The starting design is a helical minibinder of 83 residues, and modelling finds no convincing place for it on its target, odorant-binding protein 18 from Dastarcus helophoroides. All structures and binding effects described here are inferred by computation, not observed in experiments.

Target sequence: MKKIVALVCLCLAIRQGKTMSDEMKEVLQTLHDTCVAESGVDPSLIGKTMAEKKLPEDDKLKCYIKCLQAETGTLEGGVMDVEGVLSFVPEDVKPKVEATIRKCGSKPGANDCEVAYNTHACWLADNPDNYMLF

Starting design: SAAAKYAEYAADYEEAKLAIKLMKRLHKRRVAGLEKQIKGASGENKEMLQRKLKVAKRLHKKFLRDVYEEMEELEQLMKIVSQ

This is the structural model for those sequences.
Amino acid sequence: MKKIVALVCLCLAIRQGKTMSDEMKEVLQTLHDTCVAESGVDPSLIGKTMAEKKLPEDDKLKCYIKCLQAETGTLEGGVMDVEGVLSFVPEDVKPKVEATIRKCGSKPGANDCEVAYNTHACWLADNPDNYMLF
Amino acid sequence: SAAAKYAEYAADYEEAKLAIKLMKRLHKRRVAGLEKQIKGASGENKEMLQRKLKVAKRLHKKFLRDVYEEMEELEQLMKIVSQ
């Protein structure tokens, strides 16, 4: 207890302004929980995908990715909205990813899950160092 | 430095704005989905869905209140370090 409290206080002093806010973490957790439930994807596969930076050919993962985009309104009518995606990118991250997002556009697919997956695959292939499963 | 602190607070402020924008979109879609399910439901299932909707609206109001309070605190901090 005391060591945890001291560590938390130190982290707050060091990390202030340098980490994702608790509110943004809650938003992303809500999105994650919603899309795991909708897609049925194994949550461990999401963590593995991020750690290895490789998008497996898993139909449930593809639909998880589609859910992320549909829930944020960045995928509508079978098309990824490039400007919509960019509007949700933090301003300090945008210079690192904007060129990739615009270059990839909305990739074609047989259904919305494939459209989202193929678009993310393009992002990952073009800019692996800055790819985030979002 | 004062400039470095200002930049950190400004970045946190912009991130809070983004969190609000994203959560509003997610909430709108969740409410619409629940309302559609409620329309098609009956009996205890309908009552359970209505309770889910009420809780979702309450949690959303709390989230917005908490984020706006943080943004006010950040504005005060930016004012202090710019003096």

## Variant 1: L26M, E35K, E70D

L26M and E35K lie in the binder's first helix and E70D in its second. With no settled pose, the old residues have no contacts to assign.

Predicted affinity increases, and this variant becomes the working design. Met26 now rests against the target's Val27, Thr30, Leu31 and Thr72, a largely nonpolar patch that may suit its flexible side chain. Lys35 makes no lasting contact, and Asp70 sits near the like-charged target Glu23. Met26 is the plausible contributor, but it is not tested alone.

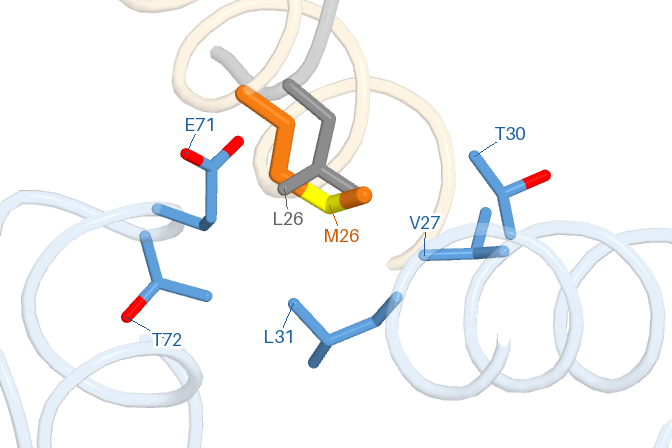
L26M beside target Val27, Thr30, Leu31 and Thr72, with the old side chain in gray, the new one in orange and target residues in blue. Each close-up shows one of several predicted models, with close polar atoms joined by dashes; the text follows the consensus of the predictions, so the two can differ.

## Variant 2: A19Q, K21E, M26I

All three substitutions fall in the first helix. Ala19 lies against target Glu23 and Met24, Lys21 hydrogen-bonds to target Ser87 and leans on Phe88, and Met26 covers the patch around Val27.

The result is a large predicted loss, with no reliable pose. Added bulk, a reversed charge and a branched side chain could each disturb the fit.

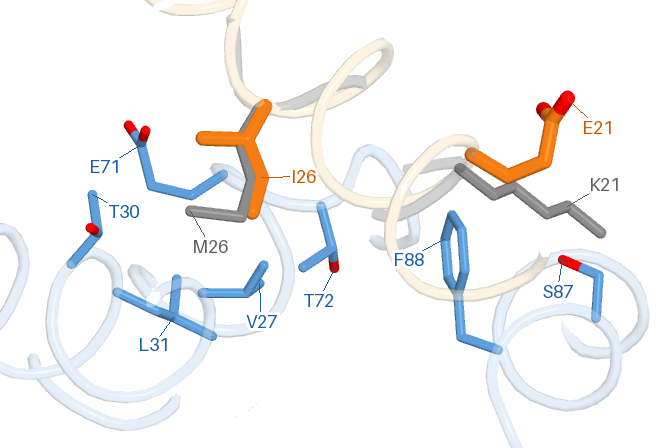
M26I and K21E with target Val27, Leu31, Ser87 and Phe88.

## Variant 3: L18A, R25V, M26L

Binder Leu18 nestles among target Met24, Phe88 and Pro90, while Arg25 touches Phe88 and hydrogen-bonds to the backbone of Thr72 and Gly73. Both are shortened, and Met26 returns to leucine.

Predicted affinity falls sharply, and the binder no longer docks convincingly. Alanine probably leaves nonpolar surface uncovered, and valine cannot supply arginine's hydrogen bonds.

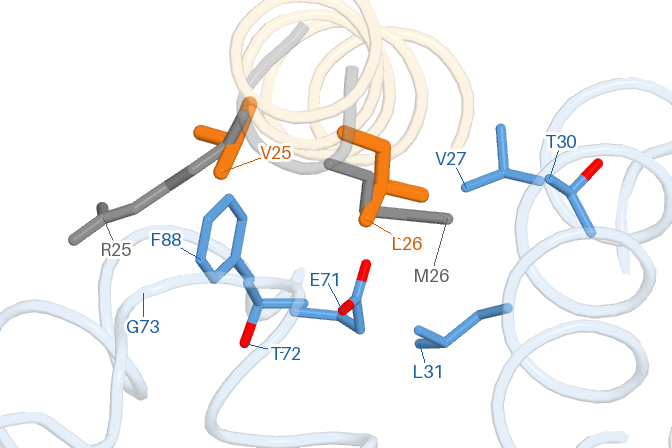
R25V and M26L with target Val27, Thr72, Gly73 and Phe88.

## Variant 4: K21F, M26N

An aromatic ring replaces Lys21, the partner of target Ser87 and Phe88. A short polar amide replaces Met26, next to target Val27 and Leu31.

This pair is expected to hurt badly, leaving no clear placement. Phenylalanine cannot hydrogen-bond to Ser87 and asparagine is a poor match for nonpolar neighbors, so either could be responsible.

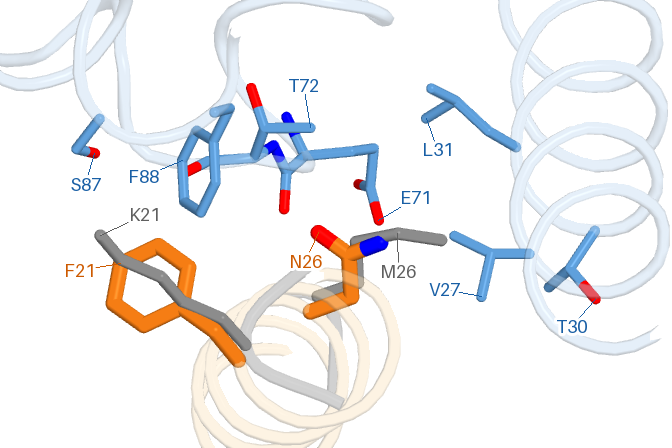
M26N and K21F with target Val27, Leu31, Ser87 and Phe88.

## Variant 5: K21Y, R25Q, R29L

Three positive binder side chains become neutral. Lys21 and Arg25 bond to the target backbone at Ser87, Thr72 and Gly73, and Arg29 bonds to the backbone of Ala70 while lying against Glu71.

A steep predicted loss follows, and the pose becomes uncertain. Long, positive hydrogen-bond donors suit backbone carbonyls, and removing three together probably strips away too much anchoring.

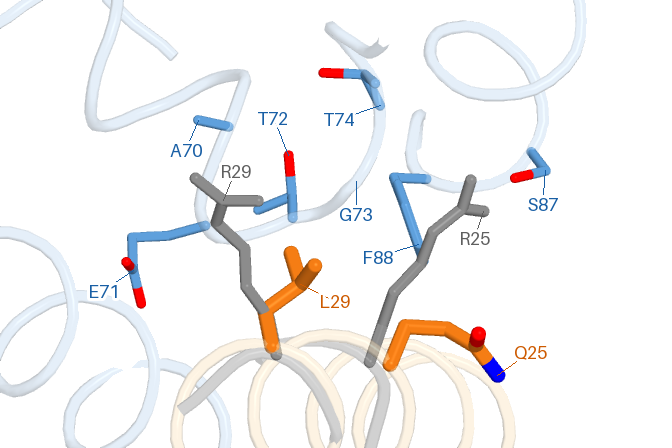
R25Q and R29L with target Ala70, Glu71, Thr72 and Gly73.

## Variant 6: D12L, E14D, L18I

Binder Asp12 and Glu14 have no consistent partners on the target. Leu18, which touches target Met24, Phe88 and Pro90, becomes its isomer.

Together these substitutions are expected to help, and all three enter the working design. Ile18 keeps the same neighbors, Leu12 reaches target Ser21, and Asp14 hydrogen-bonds to the backbone of Glu91 despite their like charges. Extending the interface seems to outweigh losing Lys21's bond to the Ser87 side chain and some of Arg25's packing.

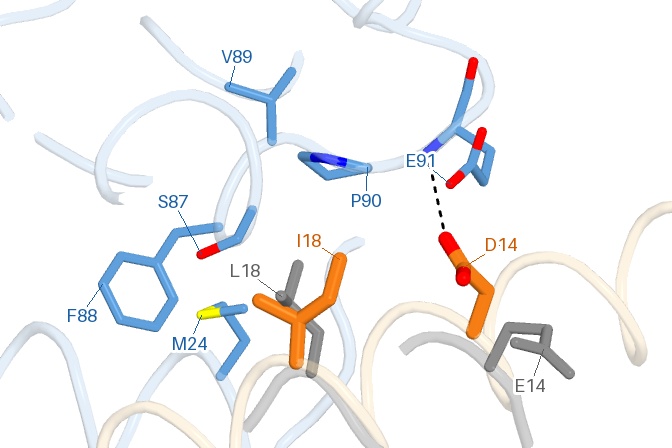
L18I and E14D with target Met24, Phe88, Pro90 and Glu91.

## Variant 7: A19Q

Here the only change is at binder Ala19, whose methyl group meets target Glu23 and Met24.

Predicted affinity decreases greatly, and no dependable pose remains. The two helices probably approach too closely here to admit glutamine. This substitution could by itself account for the outcome of variant 2.

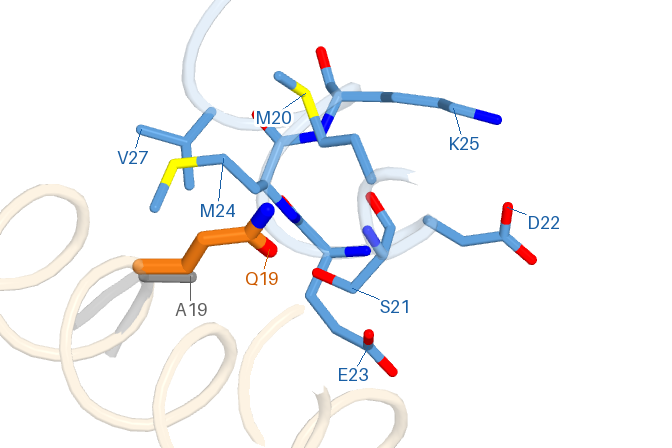
A19Q with target Glu23, Met24 and Val27.

## Variant 8: A19Y, K21R

Tyrosine takes Ala19's place against target Glu23 and Met24. Arginine keeps the positive charge of Lys21, which bonds to the Ser87 backbone and touches Phe88.

The predicted loss is severe, with the binder's position unresolved. Crowding by tyrosine would agree with variant 7, so little can be concluded about arginine at position 21.

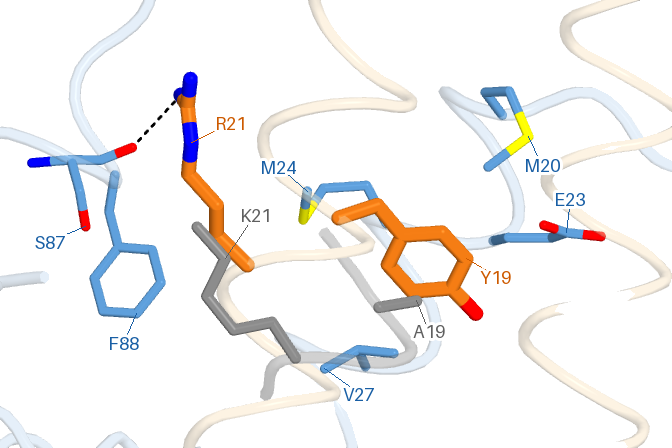
A19Y and K21R with target Glu23, Met24, Ser87 and Phe88.

## Variant 9: R25K, R29E, V67I

Binder Arg25 and Arg29 hold the target backbone at Thr72 and Ala70, respectively. Val67, in the second helix, touches target Glu23.

The combination is expected to hurt greatly and yields no credible pose. Glu29 would give up a hydrogen bond and bring negative charge beside target Glu71, a likely problem, though the other substitutions may contribute.

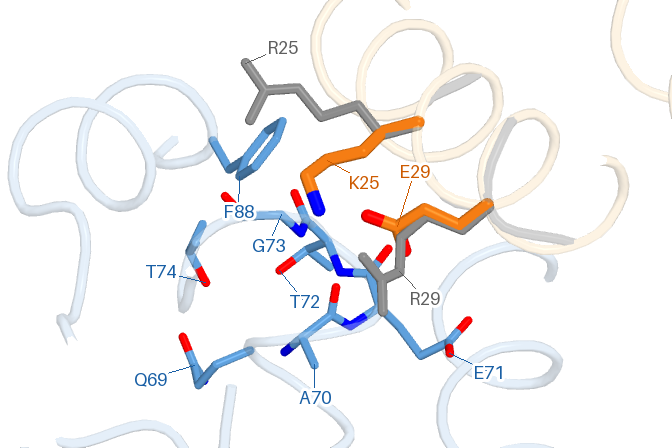
R25K and R29E with target Ala70, Glu71, Thr72 and Phe88.

## Variant 10: D14L, F63L

Leucine replaces both Asp14, which bonds to the backbone of target Glu91, and Phe63, which reaches from the second helix to target Glu23, Glu26 and Val27.

Predicted affinity drops steeply, and docking is no longer well defined. Relieving the repulsion with Glu91 apparently cannot make up for a lost hydrogen bond, the missing ring, or both.

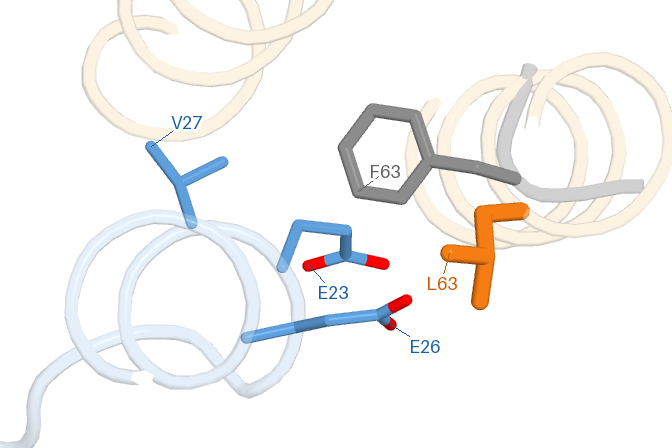
F63L with target Glu23, Glu26 and Val27.

## Variant 11: E15A, A19E

This variant removes one glutamate and adds another. Binder Glu15 touches target Met20 and Met24 and bonds to the Ser21 backbone, while Ala19 adjoins Glu23 and Met24.

A large predicted loss results, without a settled pose. Ala15 cannot keep the side-chain bond, and Glu19 probably brings both crowding and repulsion from target Glu23.

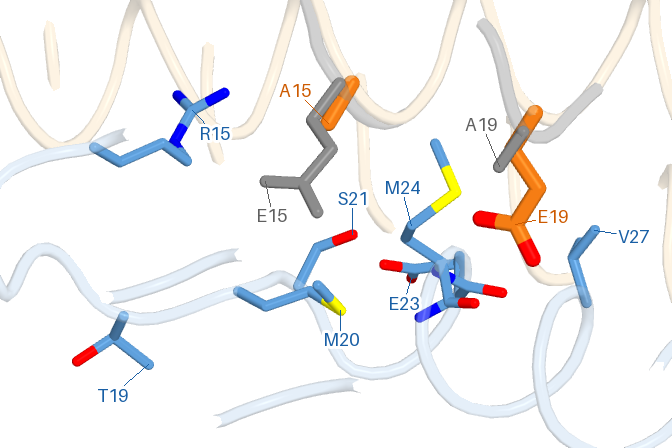
E15A and A19E with target Met20, Ser21, Glu23 and Met24.

## Variant 12: A11S, E15Q

Binder Ala11, which only grazes target Arg15, gains a hydroxyl. Glu15, bonded to the target's Ser21 backbone, becomes a neutral amide of similar size.

The pair brings a predicted gain and is carried forward. Ser11 hydrogen-bonds to target Asp92, and Gln15 bonds to the backbone of both Thr19 and Ser21, plausibly because an amide can donate as well as accept. Binder Leu12 also reaches Thr19, although Ala19 and Leu22 lose touch with target Met24.

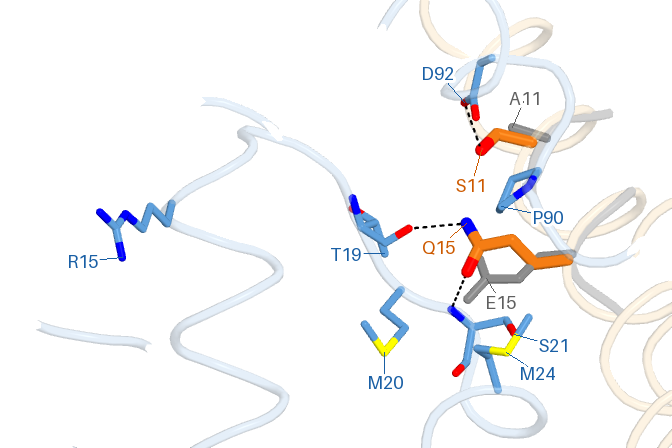
E15Q and A11S with target Thr19, Ser21 and Asp92.

## Variant 13: V67T

Binder Val67, lying against target Glu23, exchanges a methyl group for a hydroxyl.

Predicted affinity rises, and Thr67 joins the working design. It touches the same glutamate without a new hydrogen bond, so the contacts offer no clear explanation. A more polar group may simply be more comfortable beside a charge.

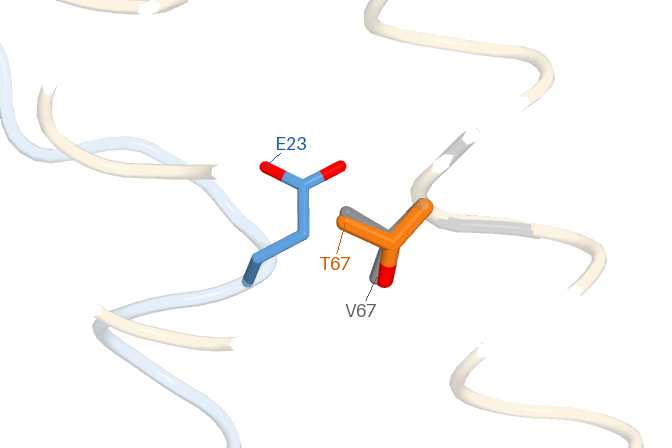
V67T beside target Glu23.

## Variant 14: A19V

Binder Ala19, now touching only target Glu23, grows by two methyl groups.

Even this small addition is expected to hurt considerably. Val19 touches Glu23, Met24 and Val27, but binder Ser11 loses its bond to Asp92, and Gln15 its packing against Ser21 and Pro90. The extra bulk seems to shift the helix, showing how more local contact can come at the expense of the overall fit.

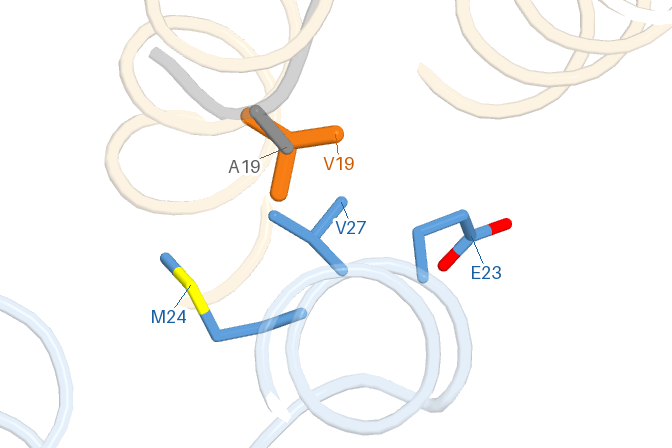
A19V with target Glu23, Met24 and Val27.

## Variant 15: M23Q, S42N

Binder Met23 rests on target Val27. Ser42 sits in a binder loop and has no regular contact with the target.

Predicted affinity increases, and both substitutions are kept. Gln23 still touches Val27, Asn42 remains unengaged, and binder Phe63 picks up contact with Val27. A subtle repacking is possible, but these contacts do not establish which substitution matters.

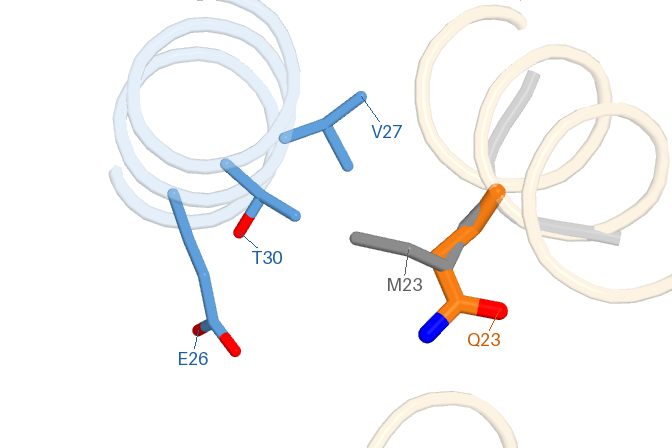
M23Q with target Glu26, Val27 and Thr30.

## Variant 16: K21E, R25K

Binder Lys21 and Arg25 both lean on target Phe88, bonding to the backbone of Ser87 and Thr72, respectively. The first reverses its charge and the second stays positive.

The outcome is a predicted loss, so the working design stands. Glu21 only brushes Phe88, while Lys25 keeps the packing on Thr72 and Phe88. Both backbone bonds vanish, as does Ser11's bond to Asp92, which probably outweighs Leu22's regained contact with target Met24.

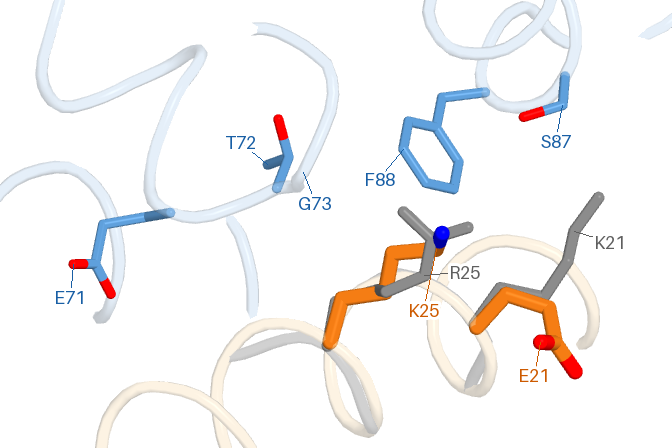
R25K and K21E with target Thr72, Ser87 and Phe88.

## What the predictions favor

The best design overall is variant 15, which accumulates the substitutions of variants 1, 6, 12, 13 and 15. It has a well-defined modelled interface and a large predicted gain over the start.

Final design: SAAAKYAEYASLYDQAKIAIKLQKRMHKRRVAGLKKQIKGANGENKEMLQRKLKVAKRLHKKFLRDTYEDMEELEQLMKIVSQ

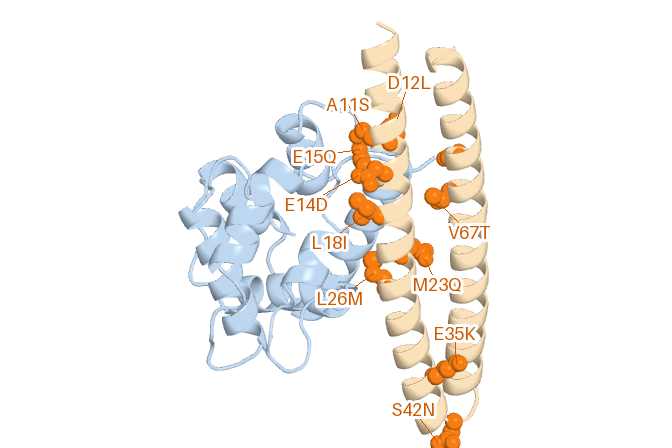
The whole final complex, with the target in pale blue, the binder in pale orange and side chains that differ from the start as orange spheres.

The binder's first helix carries most of the interface. The predictions favor nonpolar side chains at its center: Ile18 against target Met24, Phe88 and Pro90, Leu22 against Val27, Thr72 and Phe88, and Met26 against Val27, Thr30 and Leu31. From the second helix, Phe63 adds a ring beside Val27, and threonine is preferred to valine at position 67, next to target Glu23.

Around this center, the favored side chains make hydrogen bonds, mostly to the target's backbone. At one end, binder Ser11, Asp14 and Gln15 engage target Asp92, Glu91 and the Thr19 to Ser21 stretch. Farther along, the long, positive Lys21, Arg25 and Arg29 reach target Ser87, Thr72 and Ala70, and Arg29 also forms a salt bridge with Glu71. Most of these positions change only in combination, so their individual importance is less certain.

The clearest thing to avoid is bulk at binder position 19, where glutamine and valine each cause a large predicted loss alone. The predictions also disfavor combinations that remove the positive hydrogen-bond donors, shrink Ile18's position or Phe63, or replace Met26. They favor a helix that lies close to the target, with alanine at the tight spot, nonpolar packing around it and hydrogen bonds along the edges.